Student: The target is bacterial L-rhamnose mutarotase: MIQKAFKMKLFEGKEEEYKKRHNEIWPDLVKELKSHGTSKYLIFYDKDTNILFSYIEMENEELWDEIAETDACKKWWAFMKDIMETNPDNSPISVELSNVFNLK

The starting nanobody, numbered sequentially, is: QVQLVESGGGLVQAGGSLRLSCAASGFTFSIIAMRWYRQAPGKEREWVAAIIWSNGSTYYADSVKGRFTISRDNAKNTVYLQMNSLKPEDTAVYYCNVYVKDSSGKRARYWGQGTQVTVSA

In silico complex, binder last:
């Protein structure tokens, strides 16, 4: 099981909209996440900085990367871009975080 | 040339069982995952089940969870789909898909030709 964490940036004042969109996450996107071996996906928000922190457990990095090529993911990115910082291809601007401690 | 050959489809009564097989051949790539999809007439193809090749972890669409089981034989590059408690709505052409990586890290997806499953009431 591969564990990764990222930080992303939400536009100020968009926390409730972010929660709402994810509570109504599209079934097609859920199917892509599951069919690509994503077993856990948590997103945390720091309202002081508007930073989103995601924690993801995935079976394989190549499968995770494949999700970005799917229509469901591209449409989801386009849908989300009006409330968060994104790259020109609509993917979230994200920075991978280093794992510095695991308690077994 | 990469080939995927599905087999095991057929006609079965509701409540019955079928076991599908898909054998992958003709490549030097390593398998990342194998998946089953299905397509009913007039509908879009939908994902059914996936198995992660490195560790054997399995994933299922909600509509088949508890009734279908995906499994593999690593030595034969073969994936199986055991379908139990079949319903008329499971009627579809079932497609095998393989996701692979070559030694240079290039990735590719290949599809089989499909096998028909028909579940009569």
């Amino acid at each position: 099981m591969i564990q990764k964490a990222f930080k992303m940036k939400l536009f100020e004042g968009k926390e409730e909209e972010y929660k709402k969109r994810h509570n109504e996450i599209w079934p097609d996107l859920v199917k892509e996440l599951k069919s690509h071996g994503t077993s856990k996906y948590l997103i945390f928000y720091d309202k002081d900085t508007n930073i989103l922190f995601s924690y993801i457990e995935m079976e394989n990095e190549e499968l995770w990367d494949e999700i970005a090529e799917t229509d469901a993911c591209k449409k989801w990115w386009a849908f989300m871009k009006d409330i968060m910082e994104t790259n020109p291809d609509n993917s979230p601007i994200s920075v991978e975080l280093s794992n510095v401690f695991n308690l077994k | 040339q990469v080939q995927l050959v599905e087999s095991g489809g057929g006609l079965v009564q509701a409540g019955g069982s079928l076991r599908l097989s898909c054998a992958a051949s003709g490549f030097t790539f390593s398998i990342i995952a194998m998946r089953w999809y299905r397509q009913a007439p007039g509908k879009e193809r939908e994902w059914v089940a996936a198995i992660i090749w490195s560790n054997g972890s399995t994933y299922y669409a909600d509509s088949v969870k508890g009734r279908f089981t995906i499994s593999r034989d690593n030595a034969k590059n073969t994936v199986y789909l055991q379908m139990n408690s079949l319903k008329p709505e499971d009627t579809a052409v079932y497609y095998c898909n393989v996701y692979v990586k070559d030694s240079s890290g290039k990735r590719a997806r290949y599809w089989g030709q499909g096998t028909q499953v028909t579940v009569s009431a």

Tutor: All structures and changes in binding discussed here are computed, not measured.

Student: In the first trial, is the binder replacement S57A predicted to give tighter or looser binding?

Tutor: Tighter, by prediction. In CDR2, serine hydrogen-bonds to target E59, whereas alanine packs against it. Binder K65 also loses its proximity to the like-charged target K34, which may help. S57A enters the parent sequence, the best design so far.

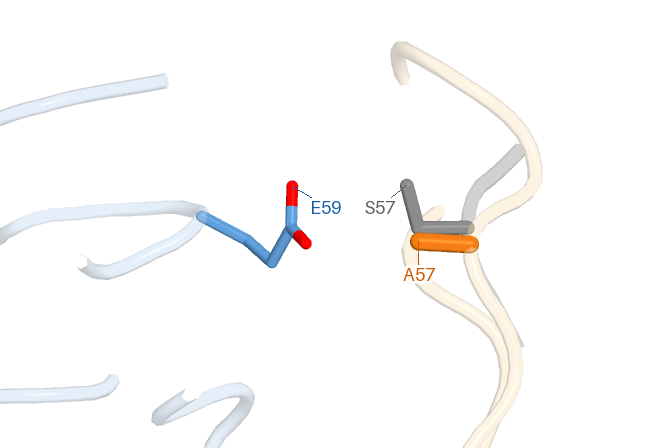
S57A beside target E59, with the old side chain gray, the new one orange and target residues blue. The close-ups each come from a single predicted structure, whose polar contacts are dashed; the text goes by what most predictions agree on, which may be fewer bonds.

Student: Is R109G expected to gain or lose affinity?

Tutor: It is expected to lose a great deal. This CDR3 arginine forms salt bridges with target E66 and E69. Glycine has no side chain to do so, and the variant finds no reliable pose.

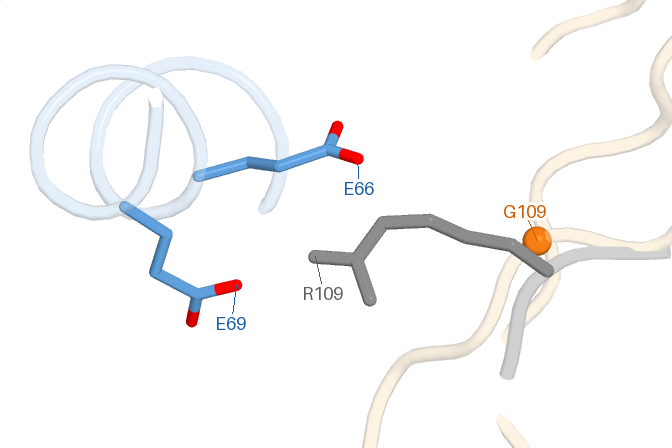
R109G with target E66 and E69.

Student: Is weaker binding predicted for I52F?

Tutor: Yes, much weaker binding is predicted. The CDR2 isoleucine rests against target E59 and L63. With phenylalanine the binder's placement becomes uncertain, perhaps because the ring is too bulky.

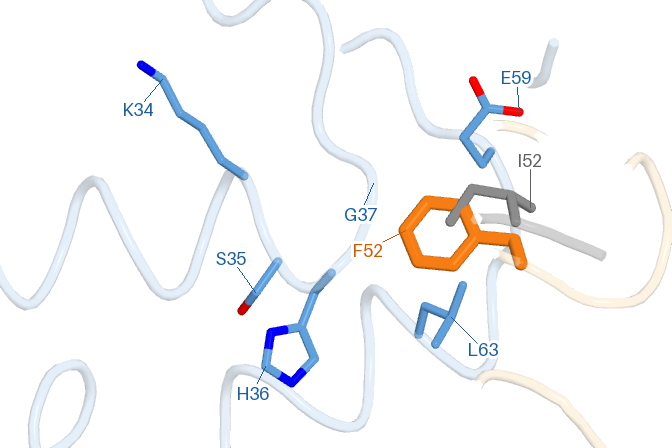
I52F with target residues including E59 and L63.

Student: Is R107Y bad news for predicted binding?

Tutor: Very bad news, in the prediction. R107 in CDR3 lies against target E62, and tyrosine yields no convincing complex. Removing a positive charge beside an acidic helix is a plausible cause.

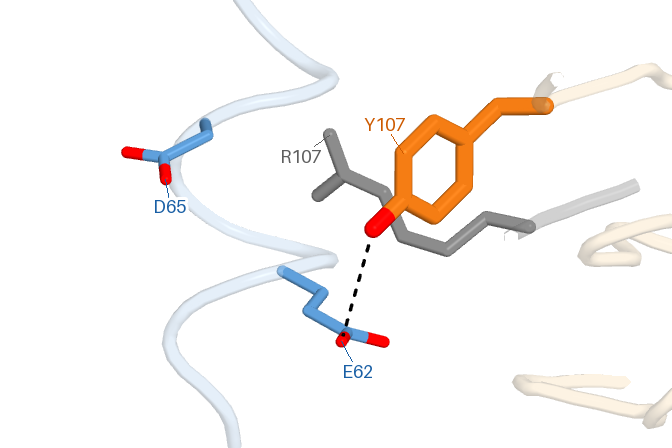
R107Y with target E62 and D65.

Student: Would Y99K hurt the binder's modelled grip?

Tutor: Yes, it is predicted to weaken it severely. The CDR3 tyrosine packs against target E62, L63 and E66, while lysine leaves the docking unresolved. Despite the nearby acids, a charge may be unwelcome so close to the leucine.

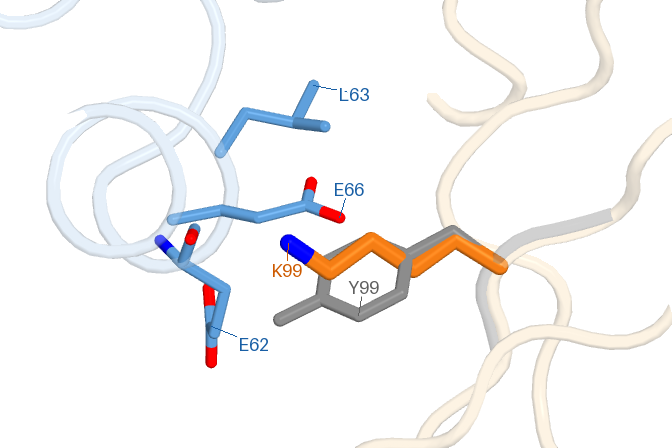
Y99K with target E62, L63 and E66.

Student: Is N55S with R107Y predicted to be tighter or looser than the parent sequence?

Tutor: Far looser, as modelled, with no dependable pose. N55 in CDR2 normally hydrogen-bonds to target E59, and R107 touches target E62. R107Y is already very damaging alone, so we learn little about N55S.

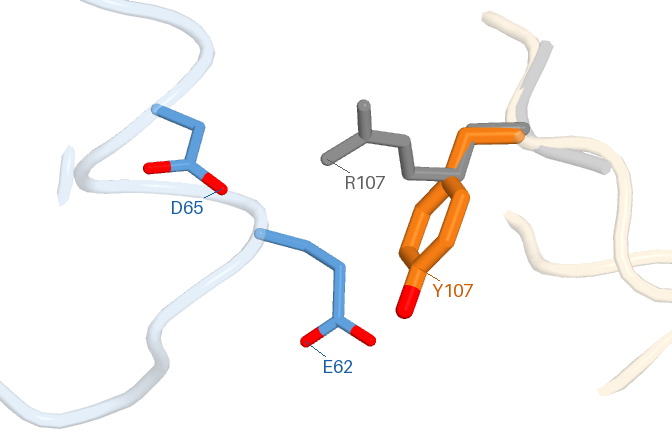
R107Y, one of the pair, with target E62 and D65.

Student: Is I32M expected to gain or lose affinity?

Tutor: It is expected to lose heavily. This CDR1 isoleucine sits against target E62 and L63, and the methionine variant cannot be placed reliably. A longer, unbranched chain may fit less well.

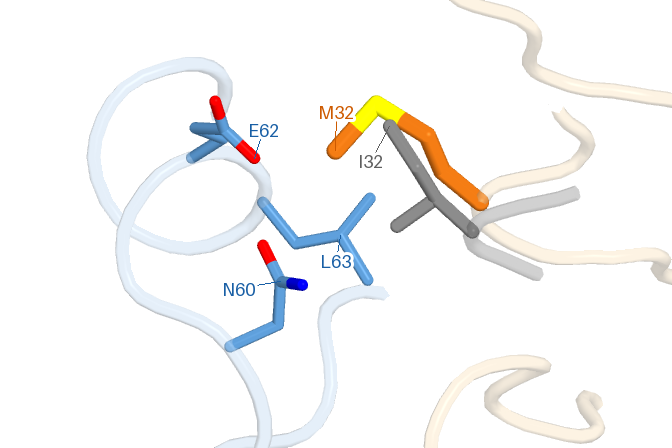
I32M with target N60, E62 and L63.

Student: Would Y59F be expected to bind less well?

Tutor: No, better binding is expected. The CDR2 tyrosine contacts target K34, G37 and S39 and hydrogen-bonds to target E59. Phenylalanine gives up that bond and packs against target H36, G37, E59 and L63, so losing the hydroxyl may let the ring settle nearer the leucine.

Elsewhere, binder I52 gains target N60 and binder I32 leaves target L63. In the framework, E46 and W47 lose target K31, and E44 approaches the like-charged target D28. Y59F joins the parent sequence.

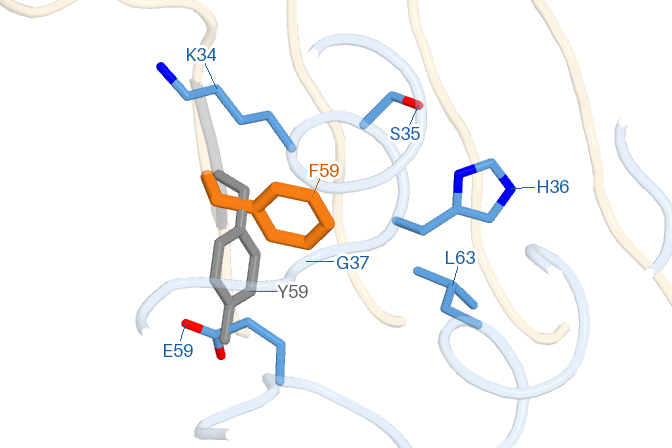
Y59F with target residues including H36, G37, E59 and L63.

Student: Is Y99H good or bad news?

Tutor: Bad news for predicted binding. Tyrosine packs against target L63 and E66; histidine hydrogen-bonds to E66 but leaves L63. Binder R107 and R109 gain contacts, yet binder R35 loses its salt bridge to target E66. The new polar interactions apparently do not compensate.

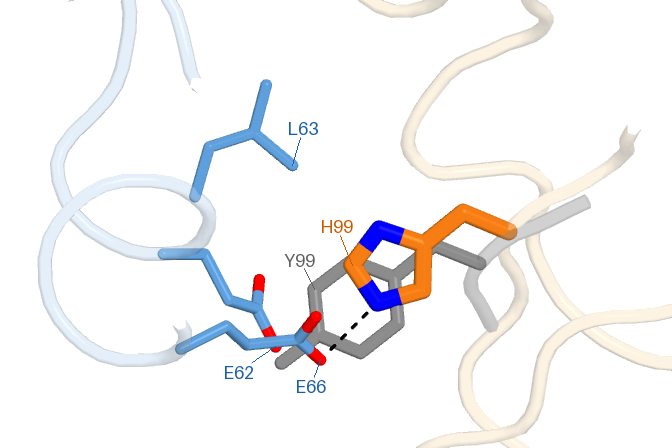
Y99H with target E62, L63 and E66.

Student: Would I52S with R107K hurt the modelled grip?

Tutor: Yes, badly, according to the prediction, which offers no trustworthy pose. I52 packs against target N60 and L63, and R107 now forms a salt bridge with target E62. Serine offers less nonpolar surface, and lysine keeps the charge with less reach. Either could be responsible.

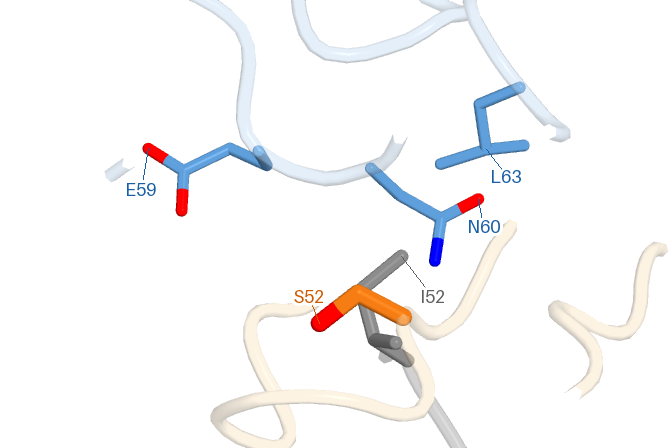
I52S, one of the pair, with target E59, N60 and L63.

Student: Is F59V with Y99N predicted to bind more tightly or more loosely?

Tutor: More loosely, by prediction. Valine only grazes target K34 and S35, giving up the ring's broad contact. Asparagine trades tyrosine's packing for a hydrogen bond to target E66, and binder R35 again loses its salt bridge. Reduced packing could explain the result, but the two effects cannot be separated.

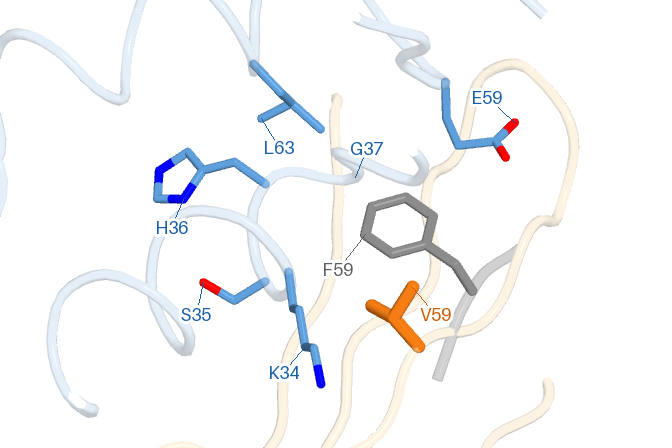
F59V, one of the pair, with target residues including K34, S35 and L63.

Student: Is F59Y with R109Y expected to gain or lose affinity?

Tutor: It is expected to lose substantially, and no clear binding mode emerges. The pair restores the hydroxyl at binder position 59 and removes the charge that pairs with target E66 and E69. Earlier trials suggest both could contribute.

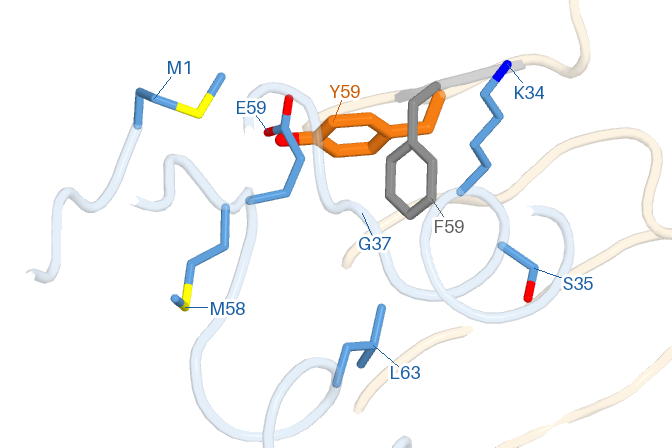
F59Y, one of the pair, with target residues including G37, E59 and L63.

Student: Is weaker binding expected from I52H?

Tutor: Yes, far weaker binding is predicted. Isoleucine packs against target N60 and L63, whereas histidine leaves the pose in doubt. A flat, polar ring seems a poor substitute for a branched hydrocarbon.

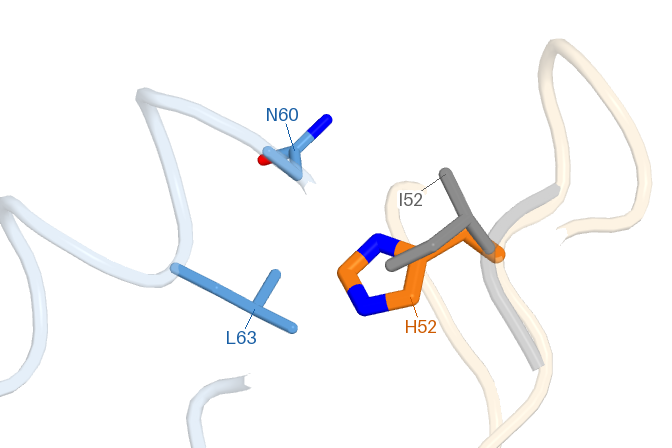
I52H with target N60 and L63.

Student: Is A50G with Y99I bad news?

Tutor: No, it is predicted to be good news. Neither alanine nor glycine at CDR2 position 50 holds a steady contact, and I99 only brushes target L63 and E66, where tyrosine packs. Binder K101 gains packing against target E62, and binder R107 gains packing and a salt bridge with target E66.

Meanwhile, binder R35 loses its bridge to target E66, binder I52 leaves target L63, and binder F59 leaves target H36. The smaller side chains may let CDR3 settle differently, though neither can take the credit alone. Both enter the parent sequence.

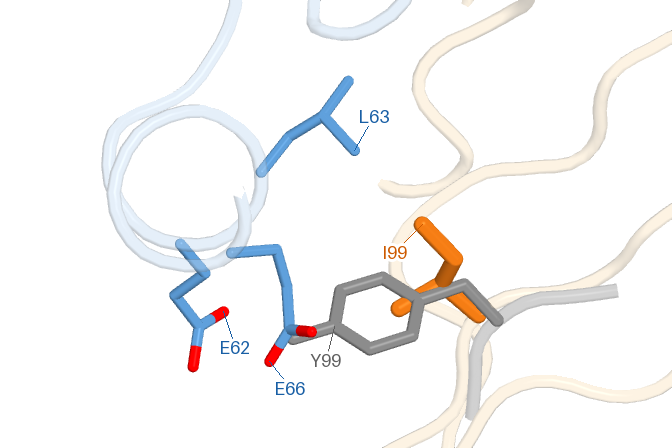
Y99I, one of the pair, with target E62, L63 and E66.

Student: Would I52W hurt the modelled grip?

Tutor: Yes, a large loss is predicted. Isoleucine now lies against target E59 and N60, and tryptophan gives no credible docking. All three rings tried here fare poorly, suggesting a restricted space.

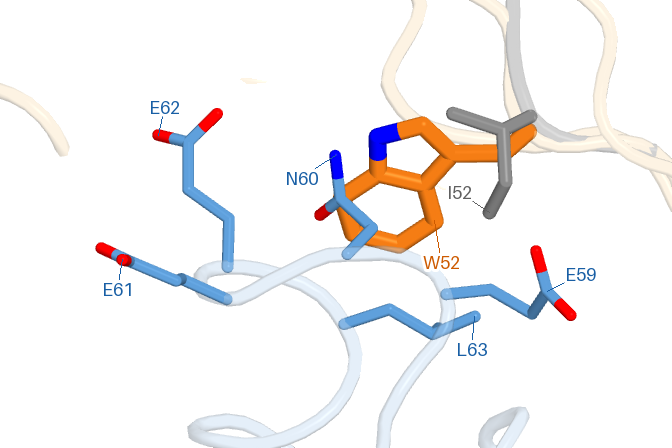
I52W with target residues including E59, N60 and L63.

Student: Is I32L with R109K predicted to be tighter or looser?

Tutor: Neither; predicted affinity roughly matches the parent sequence, which stays as it is. Leucine touches target E62 just as isoleucine does. Lysine keeps arginine's hydrogen bond to target H36 and salt bridge to target E66, though not its bond to the E66 backbone. Preserving each position's chemistry seems sufficient in this pair.

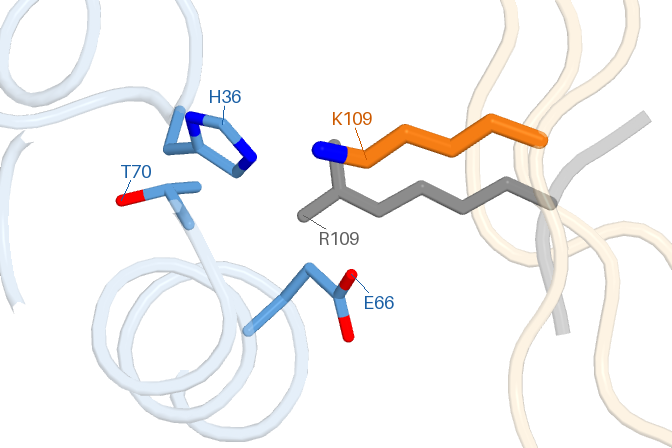
R109K, one of the pair, with target H36, E66 and T70.

Student: Is A57S expected to gain or lose affinity?

Tutor: Likely neither, by prediction, so alanine stays. Both residues make only glancing contact with target E59. Alanine's earlier advantage evidently depends on the surrounding design.

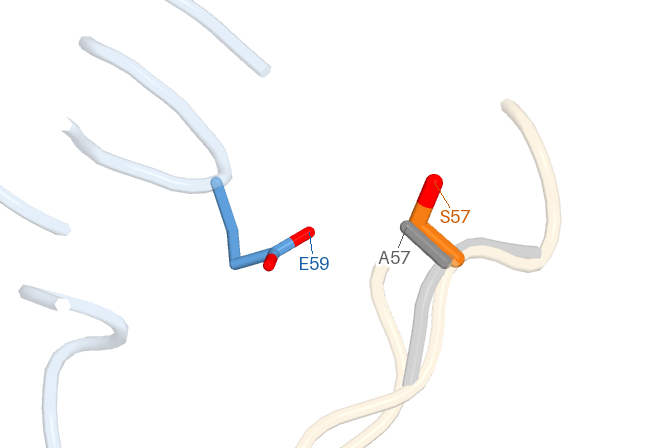
A57S with target E59.

Student: Would F59Y with R109E be expected to bind less well?

Tutor: Yes, weaker binding is predicted. Tyrosine retains the ring's packing and adds a hydrogen bond to the backbone of target S35. Glutamate has none of arginine's steady contacts with target H36 and E66. Charge reversal is the likelier cause, although this trial does not isolate it.

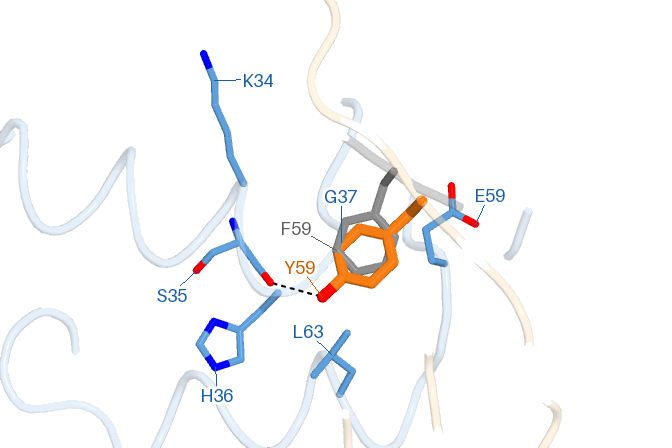
F59Y, one of the pair, with target residues including S35, G37, E59 and L63.

Student: Is A57M good or bad news?

Tutor: Very bad news for predicted binding. Like alanine, methionine scarcely meets target E59, so the contacts do not explain the loss.

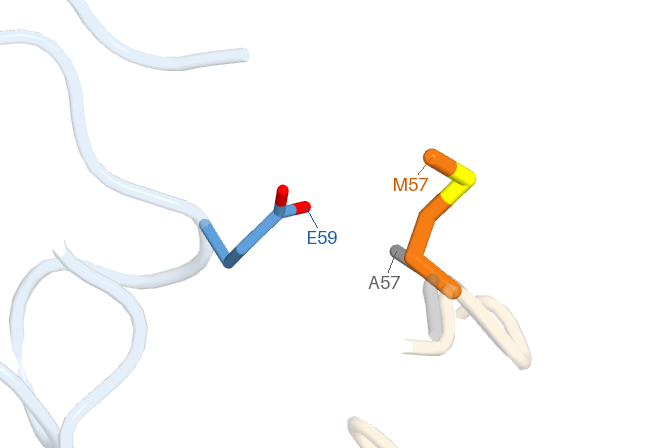
A57M with target E59.

Student: Which design is best overall?

Tutor: The one carrying A50G, S57A, Y59F and Y99I. It has a confidently modelled interface and is predicted to bind far better than the start: QVQLVESGGGLVQAGGSLRLSCAASGFTFSIIAMRWYRQAPGKEREWVAGIIWSNGATFYADSVKGRFTISRDNAKNTVYLQMNSLKPEDTAVYYCNVIVKDSSGKRARYWGQGTQVTVSA

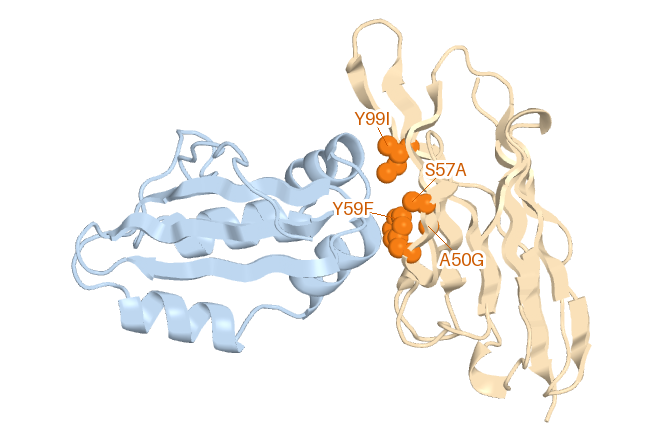
The final complex, with the target pale blue, the binder pale orange and side chains that differ from the start as orange spheres.

Student: What does this target want from a binder?

Tutor: The predictions favor positive charge from CDR3 against the acidic helix: binder K101 pairs with target E62, and binder R107 and R109 with target E66. Lysine also appears acceptable at 109, alongside I32L.

Beside these charges, they favor well-fitted nonpolar side chains: phenylalanine at binder 59 against target G37, E59 and L63, isoleucine at 52 against target E59 and N60, and isoleucine or leucine at 32 against target E62. Binder A33 covers target L63, binder W47 rests on target K34 and S35, and binder R35 bonds to the target S35 backbone. Position 57 does best small, and isoleucine at 99 does well together with glycine at 50.

They disfavor removing the positive charge at binder 107 or 109, rings at 52, methionine at 32 or 57, and lysine or histidine at 99. An added hydrogen bond is no guarantee of better predicted binding, particularly when it costs packing.